Nanobody edits against a helical face of a DUF465 domain protein

The site poses a mixed chemical problem. The target, a DUF465 domain-containing protein from Candidatus Bathyarchaeota archaeon, presents side chains from its helices: greasy V26, L29, I57, V58 and M61 lie among basic R22, R30, K33 and R50 and acidic E54 and D62. A binder has to cover the greasy part while giving the charged groups suitable partners. The binder here is a nanobody, and every edit below is made in it. Its residues are numbered sequentially along the chain, not by an antibody scheme. All structures and binding outcomes described here come from computation; none has been measured.

Target sequence: MSALMAGDKRVEREYRRLLKERDRLVDELRDLKKRYEKGEMDEETYQRNRYDLERRIVEVMDRITQLKFLLGAG

Starting nanobody sequence: QVQLQESGGGSVQPGGSLTLSCAASGYTGRVLAMGWFRQAPGKENEGVAAISASGGSTTYADSVKGRFTISRDNAKDTVYLRMNSLKPEDTAIYYCASSFFFSLDSSEYSYWGQGTQVTVSS

Backbone model:
Amino acid sequence: MSALMAGDKRVEREYRRLLKERDRLVDELRDLKKRYEKGEMDEETYQRNRYDLERRIVEVMDRITQLKFLLGAG
Amino acid sequence: QVQLQESGGGSVQPGGSLTLSCAASGYTGRVLAMGWFRQAPGKENEGVAAISASGGSTTYADSVKGRFTISRDNAKDTVYLRMNSLKPEDTAIYYCASSFFFSLDSSEYSYWGQGTQVTVSS
Repeated sequence: MSALMAGDKRVEREYRRLLKERDRLVDELRDLKKRYEKGEMDEETYQRNRYDLERRIVEVMDRITQLKFLLGAG
Repeated sequence: QVQLQESGGGSVQPGGSLTLSCAASGYTGRVLAMGWFRQAPGKENEGVAAISASGGSTTYADSVKGRFTISRDNAKDTVYLRMNSLKPEDTAIYYCASSFFFSLDSSEYSYWGQGTQVTVSS
């Protein structure tokens, strides 16, 4: 396998890992909302934690886009 | 950063049609529900239509049911609002928005476009 093909496989593995991480974080966000709707936290705490989770998801999505570009699909 | 850009607004006569587009730059990943909202002068922001991340579910305000259709093309990261049988009451700035939760409630939406003007008058 050429070095270019080996590099592509490492980028592809990281890309797939990030997709899983994105899905995991989205699940955490949905759980946070369920807990808030059950009255388990006040609105200020919910909004702060929601903001932090959403920011982390966007950061992962930005990285996914960067890796997708490197894989040549744009 | 999720960035949204609306297009397709303009002026039409009553009974006319317009199609609005919302392009999501920077990727939405099929994890974001999308909505169209509108604000007319002197009125509060009103949910118009929303579509789930997969595109499998849609919902509409009663005032637009049967006239407006929301759709999405996830390969292009674009959401559309086809507006038929337009009335003067539909005159407003229309905003595209995205959320991790499917809803017509504007408070659930975290990412917003800049808006596009739709004017319906003779």

In the starting model, two loops do most of the work. In CDR1, Y27 packs on the target's M61, V31 packs on R22 and M61, and the backbone of G26 hydrogen bonds to T65. In CDR3, F100 covers V26, L29, E54 and I57, while F101 lies over L29, R30, K33 and R50. Nearby, E108 forms salt bridges with K33 and R50, and S110 hydrogen bonds to E54. The framework residue Q1 adds a backbone hydrogen bond to D62. This design is the first reference.

The first design carries V31P/S107E. V31, in CDR1, packs on the target's R22 and M61; S107, in CDR3, has no steady target contact. The design is expected to be a much weaker binder, and the reference stands. The model finds no reliable placement for it, so new contacts cannot be read. Proline's rigidity may disturb the CDR1 loop, but the pair does not show which edit does the harm.

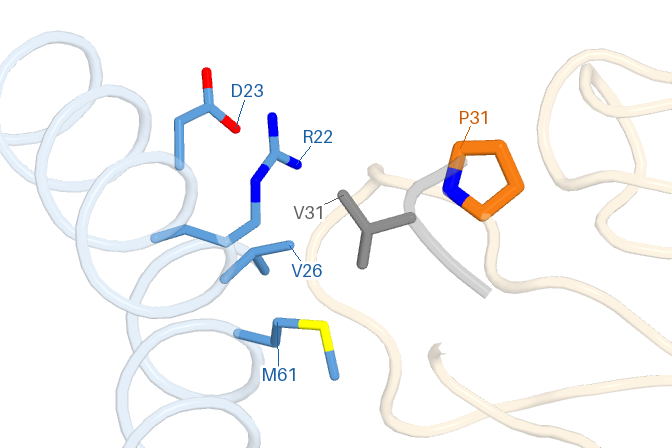
V31P laid onto the earlier design's pose, near the target's R22, D23, V26 and M61, with the old side chain gray, the new one orange and the target blue. Throughout, dashed lines are the polar contacts of just the one model drawn; the description keeps to bonds found in a majority of the models.

Next comes F101E/S110E, both in CDR3. F101 packs on the target's L29, R30, K33 and R50, and S110 hydrogen bonds to E54. Computed binding goes down sharply, and the reference is kept. Again no dependable pose emerges. A likely reason is that glutamate cannot replace the aromatic packing of F101, though the S110 edit may contribute.

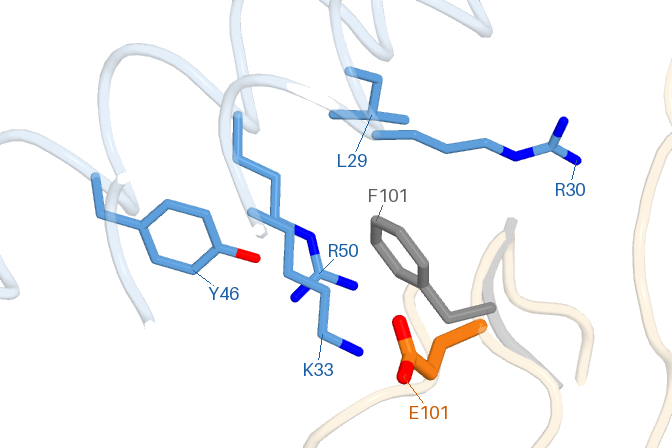
F101E laid onto the earlier design's pose, near the target's L29, R30, K33, Y46 and R50.

The design R30S/E108D changes one residue in each loop. R30, in CDR1, has no steady contact, whereas E108, in CDR3, holds K33 and R50 through salt bridges and R50 through its backbone. This design is expected to be a stronger binder and becomes the reference, with both edits carried forward. D108 keeps the salt bridge to K33 and the backbone bond to R50. The backbone of S107 and the side chain of S110 now also hydrogen bond to R50, while G26 loses its bond to T65 and F101 its packing on R50. The shorter acid may let the neighboring CDR3 residues reach R50, but R30S could share the credit.

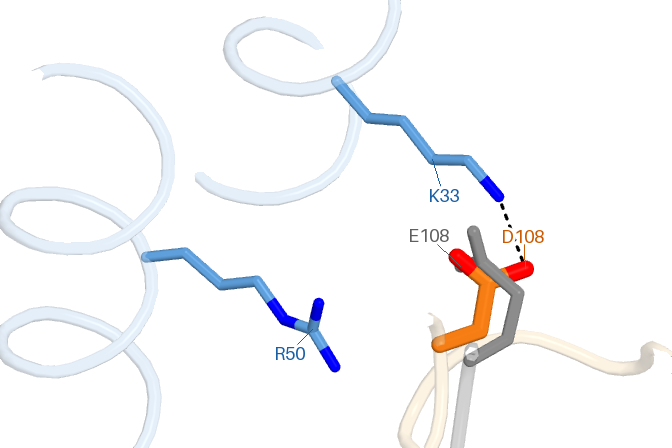
E108D beside the target's K33 and R50.

In D108I/S110N, the first edit replaces the residue that pairs with K33, and the second replaces a serine that hydrogen bonds to the target's R50 and E54. Computed binding falls steeply, so the reference does not change. The modelled pose is not trustworthy. Isoleucine has no charge to offer K33, which may explain part of the loss; the effect of S110N cannot be separated.

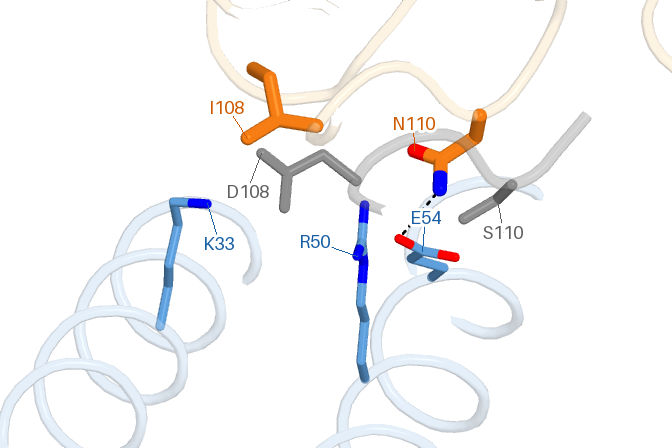
D108I and S110N near the target's K33, R50 and E54.

D108E/S110D keeps an acid at 108, where the aspartate pairs with K33, and puts another at 110, where the serine bonds to R50 and E54. The design is expected to be a far weaker binder, and the reference remains in place. No pose is settled enough to interpret. Repulsion between D110 and the target's acidic E54 is a plausible cause, but the edits are tested together.

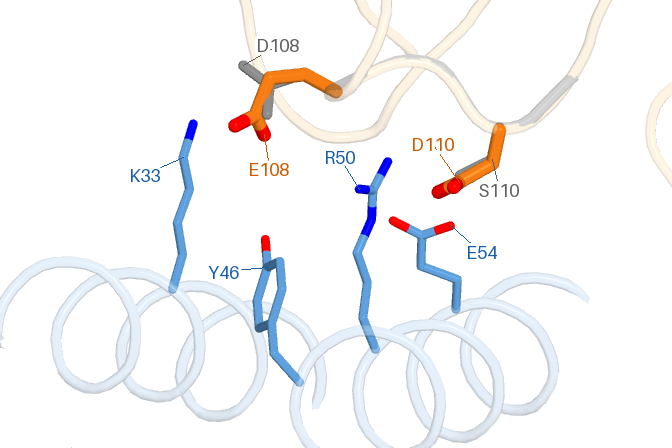
D108E and S110D laid onto the earlier design's pose, near the target's K33, Y46, R50 and E54.

G26E is a single edit in CDR1, at a glycine that lies only loosely against the target's V58 and D62. Computed binding goes up, and E26 joins the reference. The glutamate makes just a light contact with T65, so the contacts do not explain the gain.

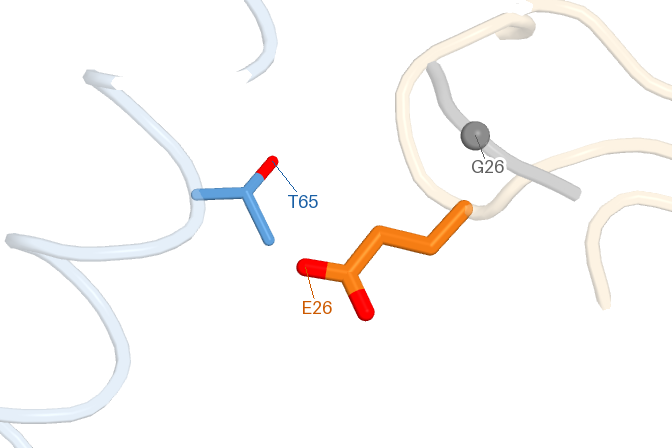
G26E near the target's T65, with the old binder laid onto the new pose.

Y27N/Y111H alters two tyrosines. Y27, in CDR1, packs on the target's M61 and hydrogen bonds to D62; Y111, in CDR3, grazes E54 and V58. The design is predicted to bind much more weakly, leaving the reference as it was. Its placement is too uncertain to yield contacts. Asparagine is smaller and not aromatic, so it probably covers M61 poorly, although Y111H may also cost something.

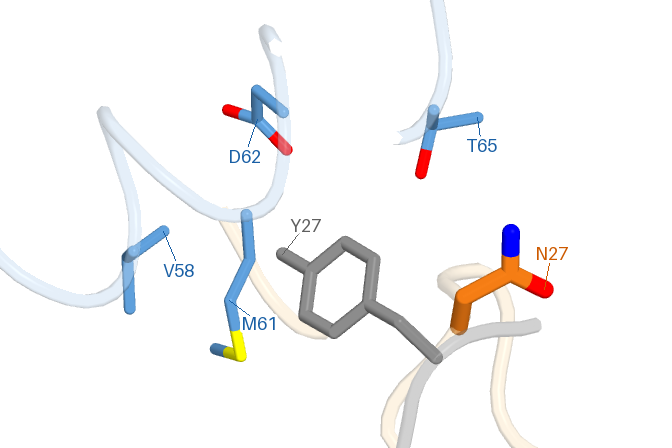
Y27N laid onto the earlier design's pose, near the target's V58, M61, D62 and T65.

S30W/S107W introduces two large aromatic residues. S30 only brushes the target's R22, and S107 hydrogen bonds to R50 through its backbone. The design is expected to be a weaker binder, and the reference holds. W107 keeps the backbone bond and packs on Q47, while W30 finds no steady partner. Bulk that gains so little greasy contact may be a burden, but the two edits are not separated.

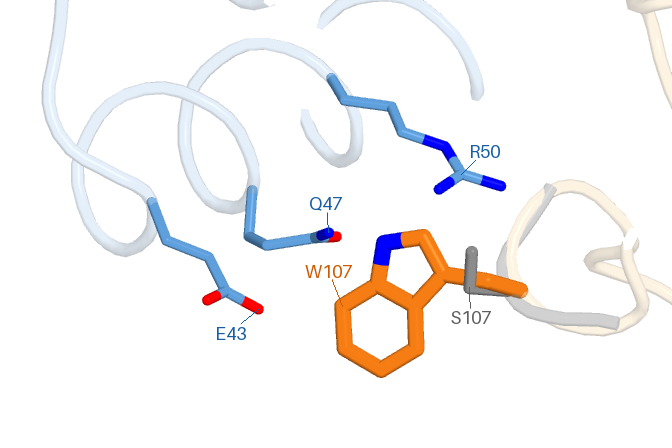
S107W near the target's E43, Q47 and R50.

S110L tests position 110 alone, replacing the serine that hydrogen bonds to the target's R50 and E54. Computed binding drops heavily; the reference is unchanged. L110 packs on E54 but loses both hydrogen bonds. A greasy side chain cannot satisfy these charged neighbors, which likely accounts for the loss.

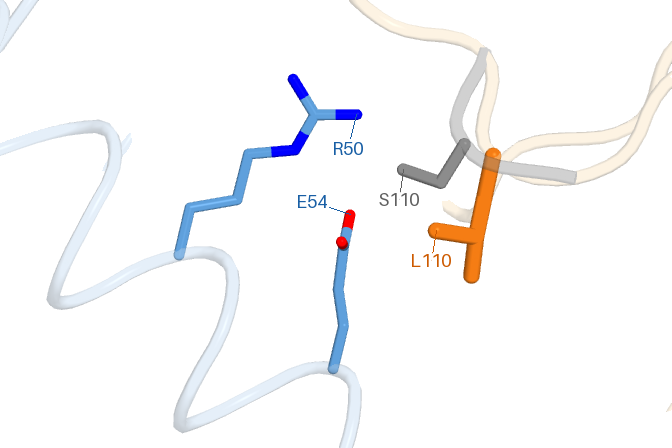
S110L beside the target's R50 and E54.

In F100M/S107V, the first edit removes an aromatic ring that packs on the target's V26, L29, E54, I57 and M61. The second replaces the serine whose backbone bonds to R50. The design is expected to be a much weaker binder and is set aside. The model gives no firm placement. Methionine is greasy but lacks the flat ring of phenylalanine, a possible reason, with the part played by S107V unknown.

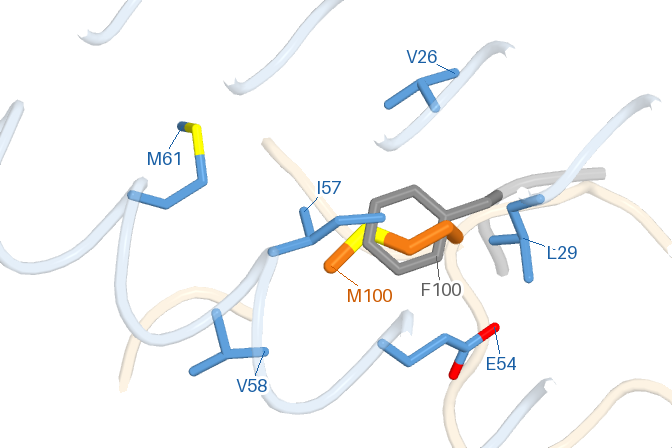
F100M near the target's V26, L29, E54, I57, V58 and M61.

V31I/F100A enlarges one greasy residue and shrinks another. V31 packs on the target's R22 and M61, and F100 covers V26, L29, E54, I57 and M61. Computed binding goes down by a large margin, and the reference persists. Once more the pose is unresolved. Alanine is too small to fill the space of F100, which probably matters, but V31I is not tested on its own.

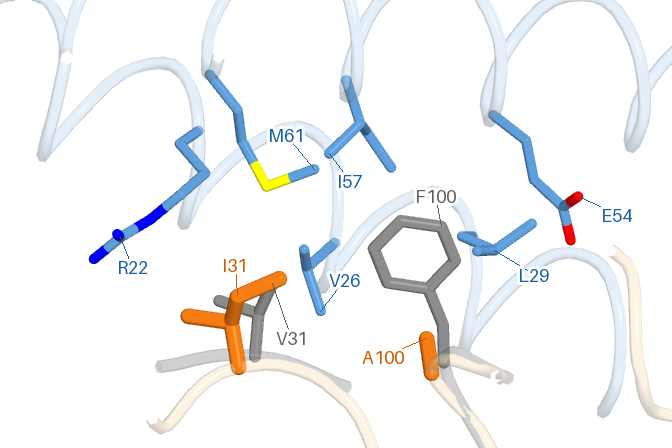
V31I and F100A laid onto the earlier design's pose, near the target's R22, V26, L29, E54, I57 and M61.

D108E, now alone, lengthens the acid that pairs with the target's K33 and bonds to R50 through its backbone. The design is expected to be a weaker binder, so D108 stays. E108 makes salt bridges to both K33 and R50 and keeps its backbone bond, yet the hydrogen bonds from S107 and S110 to R50 disappear. The longer side chain seems to gain one contact at its neighbors' expense.

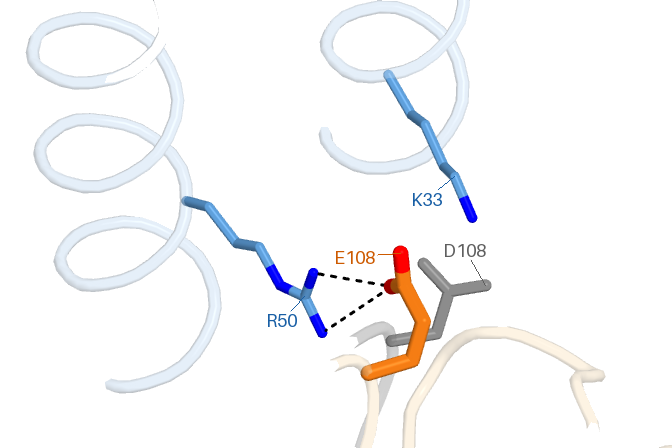
D108E beside the target's K33 and R50.

E26G/S110D returns position 26 to glycine, removing a light contact with the target's T65, and replaces the serine that bonds to R50 and E54. Computed binding falls far below the reference, which is retained. No credible pose is available. As G26 had already been modelled as the weaker choice in this same background, E26G may explain some of the loss; D110 facing acidic E54 may explain more.

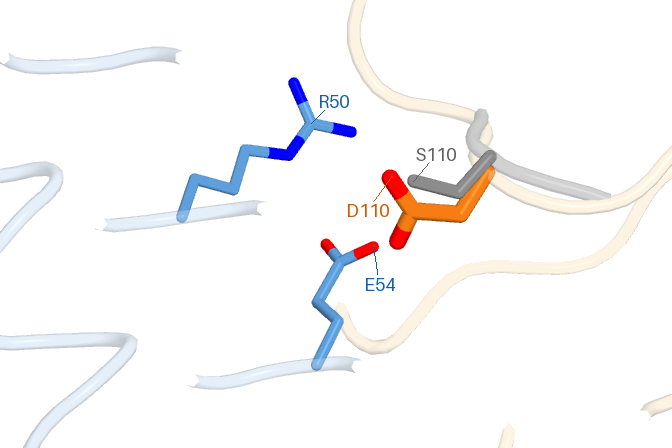
S110D laid onto the earlier design's pose, near the target's R50 and E54.

F101L swaps an aromatic residue for a smaller greasy one, where F101 packs on the target's L29, R30 and K33. The design is expected to be a much weaker binder, and F101 is kept. L101 touches the same three residues, while Q1 loses its backbone bond to D62. The missing aromatic ring is a likely factor, though these contacts alone do not explain so large a fall.

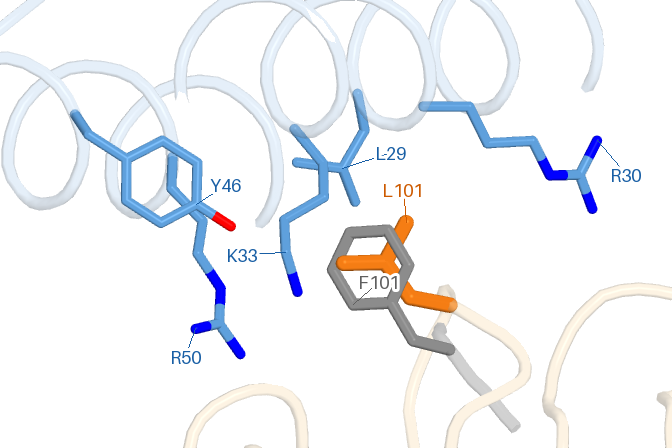
F101L near the target's L29, R30, K33, Y46 and R50.

Y111L removes a tyrosine that lightly touches the target's E54 and V58. Computed binding goes down, and the reference keeps its tyrosine. L111 has no steady contact, and the bonds from S110 to R50 and E54 and from Q1 to D62 are lost as well. The smaller side chain may support the end of CDR3 less well.

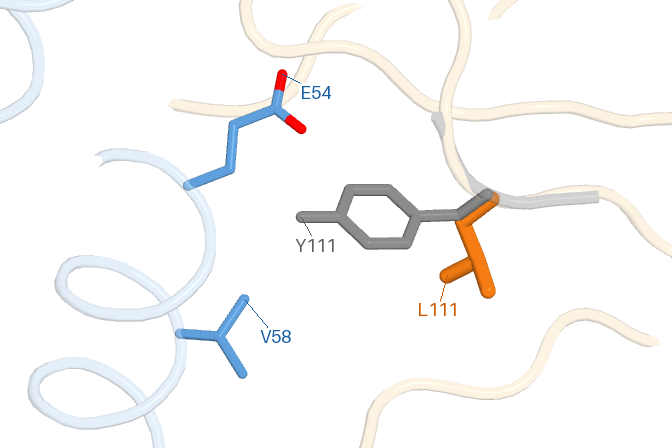
Y111L near the target's E54 and V58.

Y27F/S110R changes both loops. Y27 packs on the target's M61 and hydrogen bonds to D62, and S110 bonds to R50 and E54. The design is expected to be a weaker binder, with the reference again preserved. R110 forms a salt bridge with E54 and packs on Y51, L32 gains packing on M61, and Y111 packs on V58. F27, lacking a hydroxyl, loses the bond to D62 and only skims M61, which may outweigh those gains.

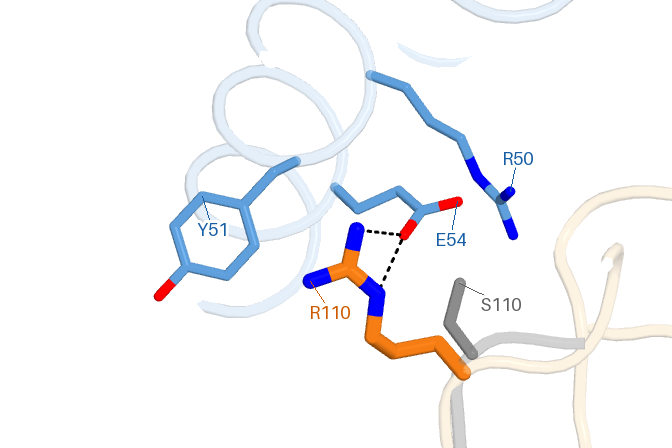
S110R near the target's R50, Y51 and E54.

L32M/S107D pairs a CDR1 residue without steady contact and a CDR3 serine whose backbone bonds to the target's R50. Computed binding goes up, and both edits enter the reference. M32 lightly touches M61, and D107 keeps the backbone bond. An added negative charge near this basic region may help, but the contacts barely change and the edits are not separated.

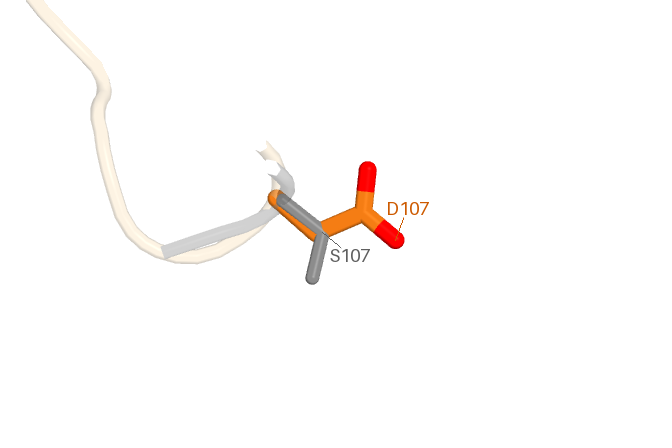
S107D, with no target residue close enough to be drawn.

This last reference is the best design overall, combining G26E, R30S, L32M, S107D and E108D. It is expected to be a far stronger binder than the starting nanobody, with moderate confidence in its modelled interface.

Best nanobody sequence: QVQLQESGGGSVQPGGSLTLSCAASEYTGSVMAMGWFRQAPGKENEGVAAISASGGSTTYADSVKGRFTISRDNAKDTVYLRMNSLKPEDTAIYYCASSFFFSLDSDDYSYWGQGTQVTVSS

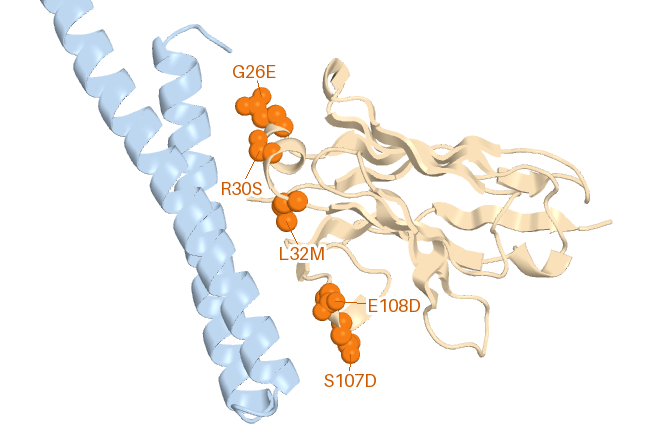
The whole complex, with the target pale blue, the binder pale orange and the side chains that differ from the start shown as orange spheres.

Taken together, the predictions favor an aromatic pair in CDR3 as the core of the interface. F100 covers the greasy patch of V26, L29, I57 and M61, and F101 lies across L29 and the basic residues beside it. Leucine at 101 is clearly poorer when tested alone; methionine and alanine at 100 also do badly, but only in company with other edits.

Around that core, position 108 calls for a short acid facing K33, and aspartate is favored over glutamate. Position 110 suits a small, polar, uncharged serine that can bond to both R50 and E54. Leucine there is costly by itself, and acids there appear only in designs that fare much worse. Y27 seems valuable for its ring against M61 and its bond to D62, and Y111 is better left as tyrosine than changed to leucine.

Glutamate is preferred to glycine at 26, for reasons the contacts leave open. The benefits of R30S, L32M and S107D are less certain, because each arrives with a partner. What the predictions advise against is losing the CDR3 aromatics, placing greasy bulk at 110, or adding acid next to E54; large aromatics at 30 and 107 also look unhelpful, at least together.